Side-chain replacements in a minibinder against a GNAT family N-acetyltransferase

The binder covered an exposed strand, a neighboring helix and the N-terminus of its target, a GNAT family N-acetyltransferase from Nitrobacteraceae. This surface had a hydrophobic center and a charged rim. The 63-residue binder paired its third strand with the target strand and laid its helix against the target helix.

Target sequence: MTEADLSSVLAIADAVHPDFPEDEVVFANRLALDPNGCAVLEAQDGIKGYLVSHPWQFREPPSLNSLLTMPAAPSTFYIHDLALLPETRRSGAATVAVDMMAARARLMQLPNMTLVAVNNSVHFWQRHDFTIMRDSELDQKLQSYGDNARFMVRDLTQKDLS

Starting binder: QVMKMTLERLPPNPVDGVRTYAIVWEAGGRVYRIRPRDRELVRITVPQLNRRRERAERERRAQ

Predicted complex (target, then binder):
């Protein structure tokens, strides 16, 4: 992903996540925060998906539409957003994106990946070895995502055999 | 059907001059690219994806 991609990324975000709006400045912030954690999916006819991820603090999910500064001692690899247009179904793109994020988290020596699952995506992330973590402290940190949001964790300290 | 994954080095973006790398594959007669900036990430990920694809193919043939 480069700065030249951001207009396409915003258009895809509006199509995939209409109930979870984020401003252009937030996407620009995340691209600047970890350029190597950001990628786009291309087909012959243009950009069809994107990935935004970065190091973060474990159990400290950012509020929706927030600007971030990199923590001094990251403890998780946070998946901010993985958005794929419906036409990319059965392309294998979701597996490629998730495996690439896991590879980056291991390169950075981070012990897990974390995310906030929205849009009824819990079953998707469970197929990629994420599990729900829930308590009252996390529920308070998820308020900007609504009551159906779930904090999810994938452990990377064990070898992936799937 | 997902075909073998490959690494591709892209020319610098003509707008911002930023170089990117891609994981490239074919599925359903279409070519897909996922392009991060990090060459090392693509280099280590491509073999892992191909091992996953090969395992899945072996399991299908064993049924």
């Amino acid at each position: 992903m480069t700065e030249a991609d951001l207009s396409s990324v915003l258009a895809i975000a509006d199509a995939v996540h209409p109930d979870f709006p984020e401003d252009e400045v937030v996407f620009a912030n995340r691209l600047a925060l970890d350029p190597n954690g950001c990628a786009v999916l291309e087909a012959q006819d243009g950009i069809k998906g994107y990935l935004v991820s970065h190091p973060w603090q474990f159990r400290e999910p950012p509020s929706l539409n927030s600007l971030l500064t990199m923590p001094a001692a990251p403890s998780t690899f946070y998946i901010h957003d993985l958005a794929l247009l419906p036409e990319t179904r059965r392309s294998g793109a979701a597996t490629v994106a998730v495996d690439m994020m896991a590879a980056r988290a291991r390169l950075m020596q981070l012990p897990n990946m974390t995310l906030v699952a929205v849009n009824n995506s819990v079953h998707f992330w469970q197929r990629h070895d994420f599990t729900i973590m829930r308590d009252s402290e996390l529920d308070q940190k998820l308020q900007s995502y609504g009551d159906n949001a779930r904090f999810m964790v994938r452990d990377l300290t064990q070898k992936d055999l799937s | 059907q997902v075909m073998k994954m490959t690494l591709e080095r892209l020319p610098p973006n003509p707008v911002d001059g930023v170089r990117t790398y891609a994981i490239v594959w074919e599925a359903g007669g279409r070519v897909y690219r996922i392009r991060p900036r990090d060459r090392e990430l693509v280099r280590i990920t491509v073999p892992q994806l191909n091992r996953r694809r090969e395992r899945a193919e072996r399991e299908r043939r064993a049924q």

All structures and effects here came from comparing predicted complexes, and none was measured. Each design was made from and judged against the reference, meaning the best binder so far, initially the starting one.

D38I/R52E was predicted to diminish binding greatly. Binder Asp38 lost its salt bridge to target Arg104, while position 52 went from pairing with target Asp99 to facing it with a like charge. Both changes plausibly hurt, but this design could not separate them.

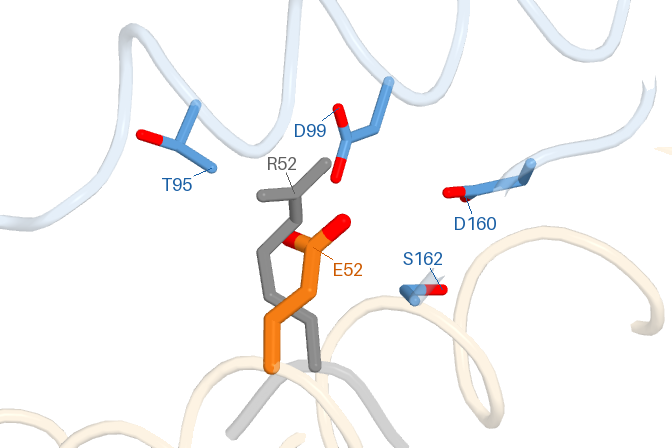
R52E, with the old side chain gray, the new one orange, and target Thr95, Asp99, Asp160 and Ser162 blue. The close-ups each come from a single predicted structure, whose polar contacts are dashed; only those that persist from model to model count as bonds in the text.

M5F/T45A was computed to be roughly neutral. In a binder loop, Phe5 rested on target Val96 as methionine had, while Ala45 in the helix gave up threonine's contact with target Met100. Binder Ile23 now reached Met100, perhaps compensating. The reference stayed unchanged.

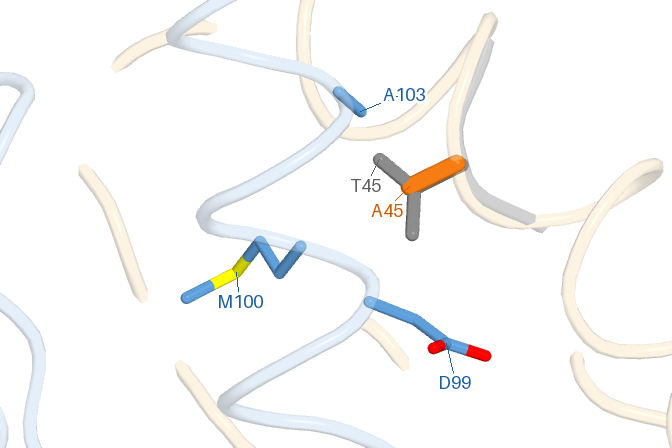
T45A beside target Asp99, Met100 and Ala103.

L49Y was computed to be strongly unfavorable. Leu49 in the binder helix had nestled against target Val96 and Asp99, and with tyrosine the binder could not be placed reliably. The ring may have been too bulky to fit between the helices.

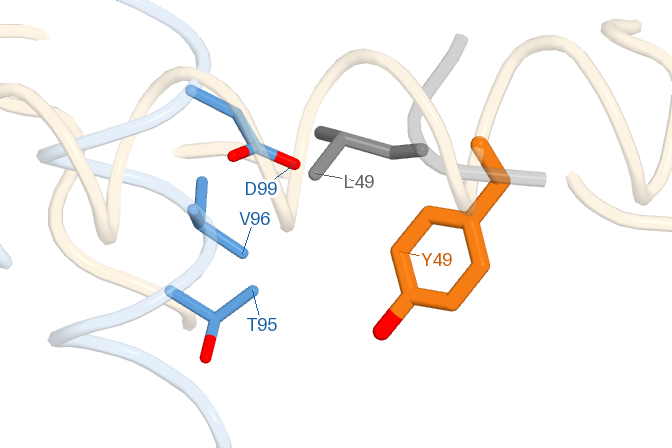
L49Y overlaid on the reference pose, with target Thr95, Val96 and Asp99.

For D16E, binding was predicted to diminish. Binder loop residue Asp16 had sat near the like-charged target Glu3, whereas glutamate found no lasting partner. Binder Arg35 also lost its backbone hydrogen bonds and its salt bridge to target Asp5, which may have outweighed any relief from repulsion.

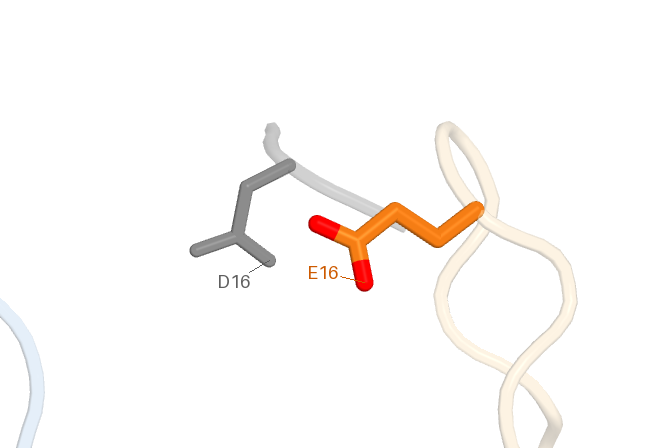
D16E, with the old binder overlaid on the new pose and no target residue close enough to show.

V31E left predicted binding about the same and was not kept. Either side chain on this binder strand only grazed target Glu42, Ala43 and Gln44, suggesting a peripheral position that tolerated charge.

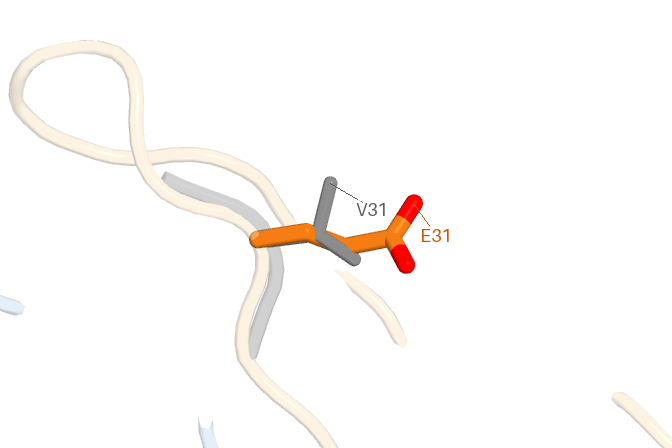
V31E, with no target residue near enough to draw.

D16T/L41W was computed to be unfavorable. Binder Thr16 made no stable contact. Binder Leu41 had lain against target Met100, Ala103 and Arg104, and tryptophan left Ala103 while extending to target Asn36, Gly37, Leu51 and Met101. The wider contact did not explain the result, and neither replacement could be blamed alone.

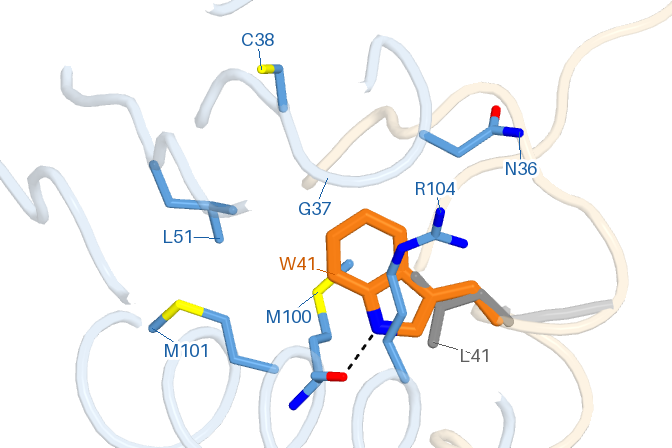
L41W among target Asn36, Gly37, Leu51, Met100, Met101 and Arg104.

R35E was predicted to diminish binding. On the binder's pairing strand, Arg35 had formed salt bridges with target Asp5 and Glu42, and backbone hydrogen bonds with target Met1 and Val40. Glutamate lost these and put a negative charge beside Glu42, so this acidic patch appeared to prefer a positive partner.

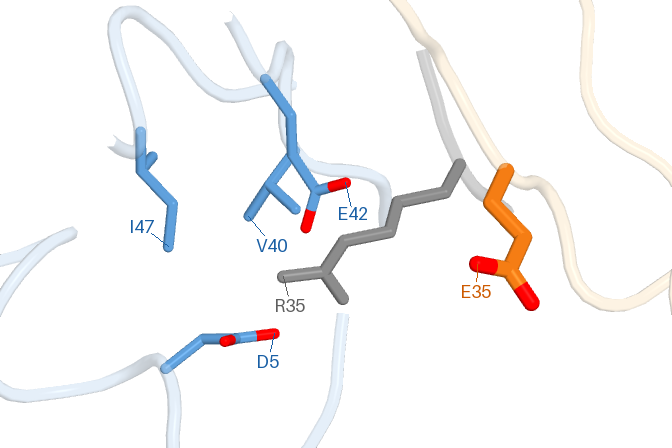
R35E with target Asp5, Val40, Glu42 and Ile47.

The V31M/L49N design was computed to be highly unfavorable. Binder Met31 stayed at the margin, while Asn49 traded leucine's packing on target Val96 and Asp99 for a hydrogen bond to Asp99. Binder Ile23 also came away from Val96. Lost hydrophobic contact seemed the likeliest cause, although L49N was not tested alone.

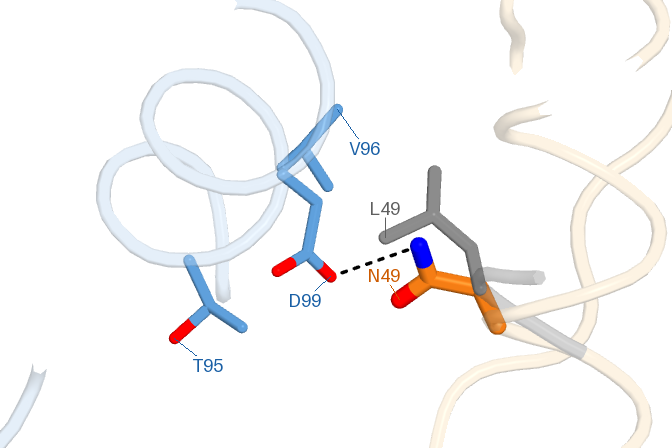
L49N facing target Thr95, Val96 and Asp99.

L49F was predicted to diminish binding sharply. The fit of binder Leu49 against target Val96 and Asp99 gave way to a complex with no dependable arrangement. Since phenylalanine lacks tyrosine's hydroxyl, the ring itself was probably the problem in both designs.

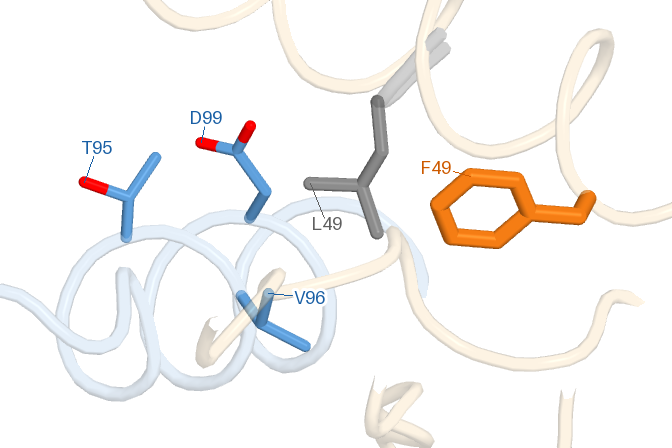
L49F superimposed on the reference pose, near target Thr95, Val96 and Asp99.

Together, I44A/R52E were computed to be unfavorable. In the binder helix, Ile44 had covered target Ala103 and Leu107, but alanine only brushed Leu107. Glu52 lost arginine's contacts with target Thr95 and Asp99. Either loss could have loosened the helix pairing.

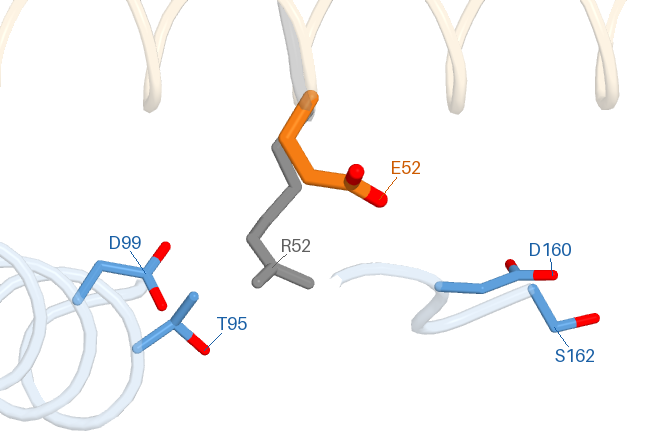
R52E near target Thr95, Asp99, Asp160 and Ser162.

A27V was computed to be about neutral and was not carried forward. Both residues, on the binder's second strand, leaned on target Ser91, so the extra bulk apparently fitted without adding anything.

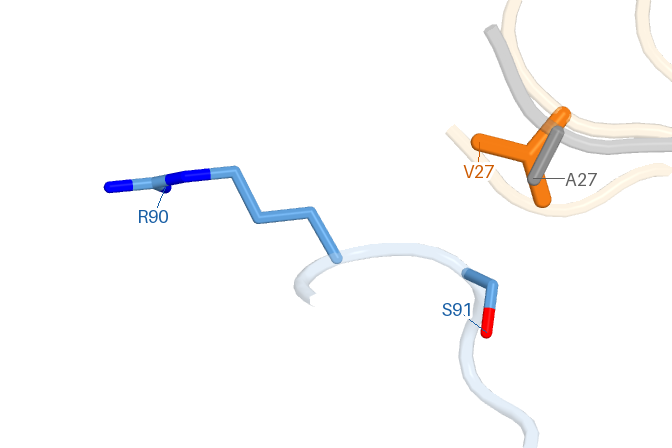
A27V next to target Arg90 and Ser91.

I23L was predicted to diminish binding. Ile23 on the same binder strand had pressed against target Val96, whereas leucine only skimmed Val96 and Met100. Isoleucine's beta-branched shape, which generally suits strands, probably filled this spot better.

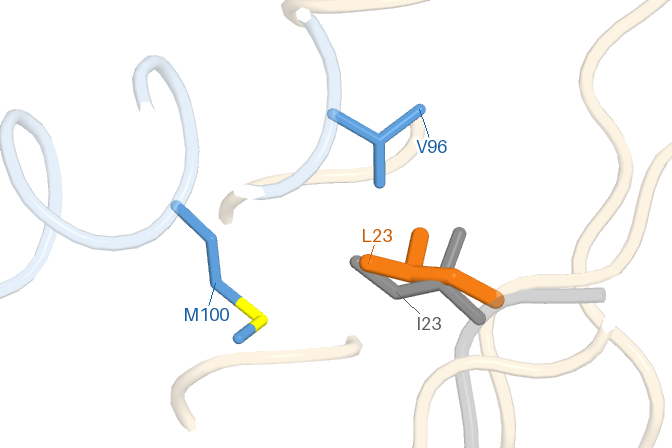
I23L with target Val96 and Met100.

R52Q was computed to be unfavorable. Binder Arg52 had contacted target Thr95 and formed a salt bridge with Asp99, which neutral glutamine hardly reached. This single replacement supported a role for the long, positive side chain, consistent with both designs containing R52E.

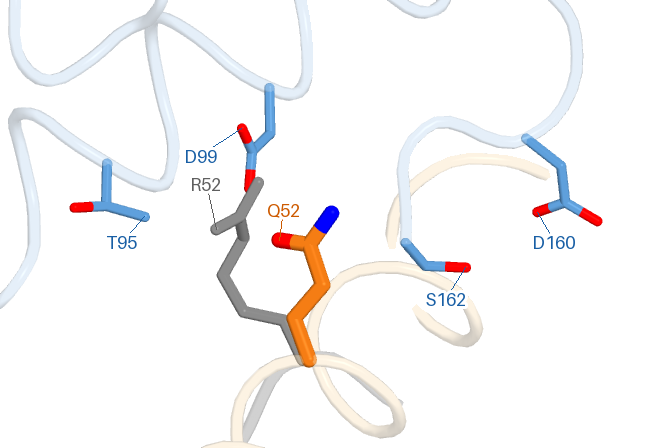
R52Q alongside target Thr95, Asp99, Asp160 and Ser162.

With N13K/L49F, binding was predicted to diminish greatly. Binder Asn13 had only lightly touched target Thr2 and Ala4, and the new complex was too uncertain for contacts to be read. L49F alone had behaved similarly, so the loop lysine evidently offered no rescue.

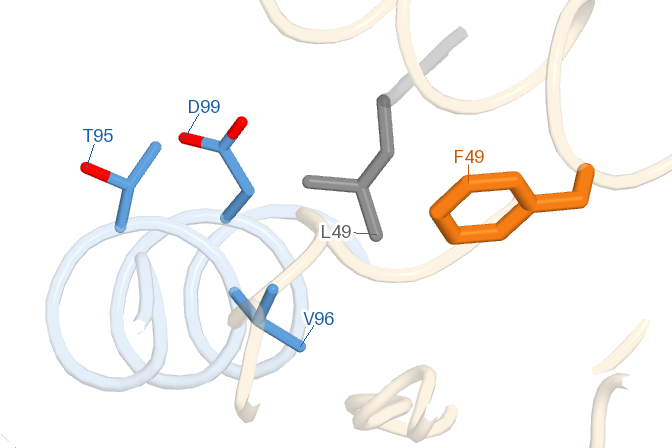
L49F placed on the reference pose, with target Thr95, Val96 and Asp99.

I34V/R37Q was predicted to boost binding and became the reference. On the pairing strand, binder Val34 kept target Val96 and Met100 and exchanged target Ala97 for Leu41. Binder Gln37 retained the hydrogen bond to the target Met1 backbone but lost the salt bridge to Glu3. Elsewhere, binder Asp16 gained a hydrogen bond to the target Ala4 backbone, and binder Arg55 reached target Ser162. The binder may have settled more comfortably, though neither replacement could be credited alone.

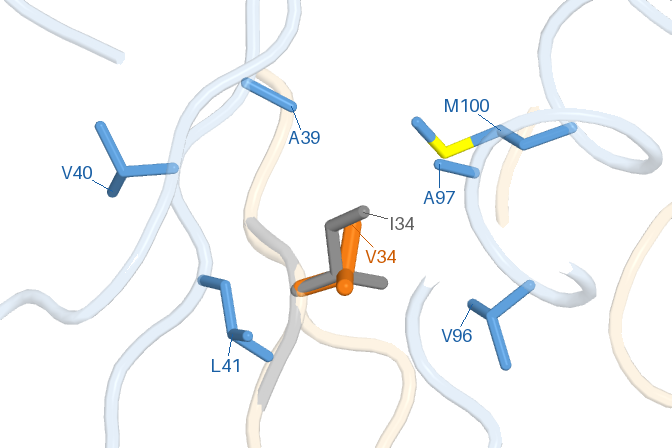
I34V among target Ala39, Val40, Leu41, Val96, Ala97 and Met100.

V2N/Q37I was computed to be unfavorable against this reference. Binder position 2 lost a faint contact with target Ser91. Binder Ile37 lay against target Met100 instead of bonding to Met1, and binder Asp16 and Val18 lost their contacts around target Thr2 and Ala4. A looser hold on the target's N-terminus was a plausible cause.

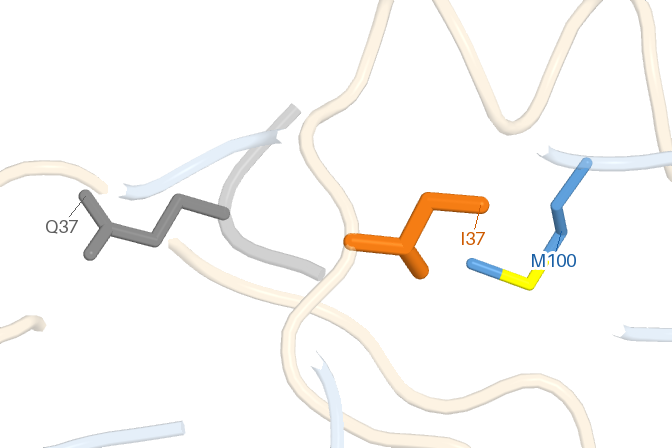
Q37I beside target Met100, with the old binder overlaid on the new pose.

G29F was predicted to diminish binding severely. Binder Gly29 had made no persistent target contact, and the variant had no trustworthy placement, so contacts gave no explanation. The loop may have needed glycine's small size or backbone freedom.

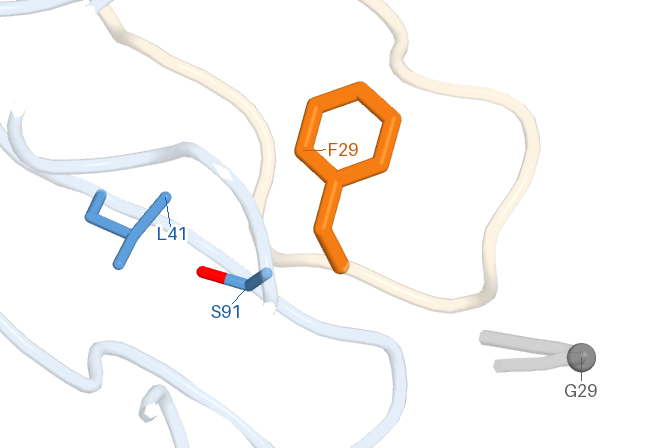
G29F overlaid on the reference pose, with target Leu41 and Ser91.

P36N was computed to be favorable and was kept. Binder Pro36 had rested on target Ala39 and Met100. Asparagine retained Met100 and hydrogen-bonded to the backbones of target Asn36 and Cys38. Satisfying those polar groups probably outweighed the loss of a backbone bond between binder Arg35 and target Met1.

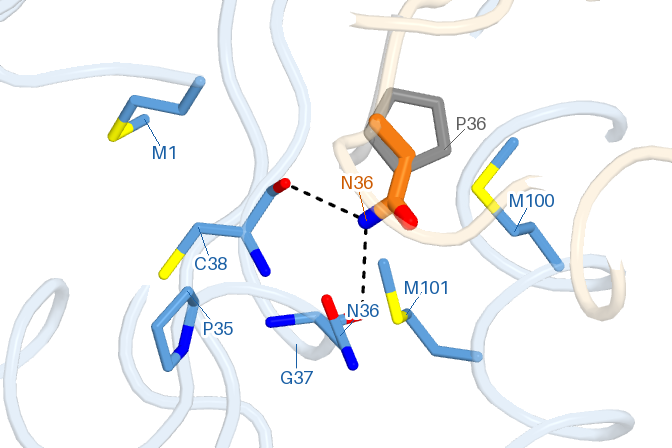
P36N with target Met1, Pro35, Asn36, Gly37, Cys38 and Met100.

The best design overall carried I34V/P36N/R37Q. It was predicted to bind far better than the starting binder, with a confidently modelled interface.

Final binder: QVMKMTLERLPPNPVDGVRTYAIVWEAGGRVYRVRNQDRELVRITVPQLNRRRERAERERRAQ

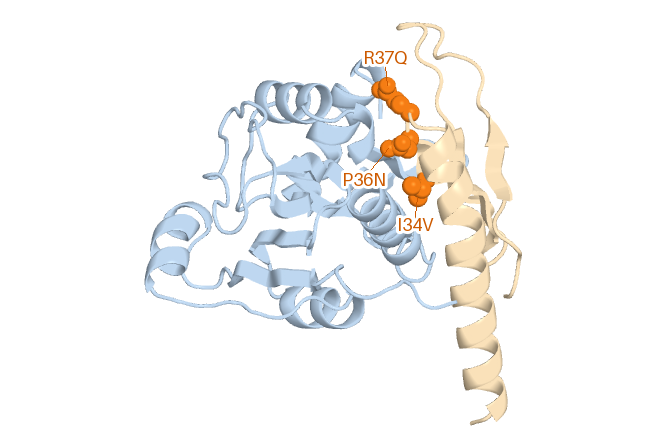
The whole final complex, with the target pale blue, the binder pale orange and the replaced side chains as orange spheres.

The predictions favored a binder strand paired with target Val40 and Glu42, beside closely fitted hydrophobic side chains. Binder Ile23, Val34, Leu41 and Leu49 covered the patch around target Val96 and Met100, supported by Trp25 and Tyr32, which were never varied. At the rim, they favored complementary charges: binder Arg35 for target Asp5 and Glu42, binder Arg52 for target Asp99, and probably binder Asp38 for target Arg104. Amides at binder positions 36 and 37 suited the exposed target backbone, although Gln37 was introduced only together with Val34. The choices to avoid were aromatic and probably polar residues at binder position 49, leucine at 23, glutamate at 16, phenylalanine in place of Gly29, and loss of positive charge at 35 or 52.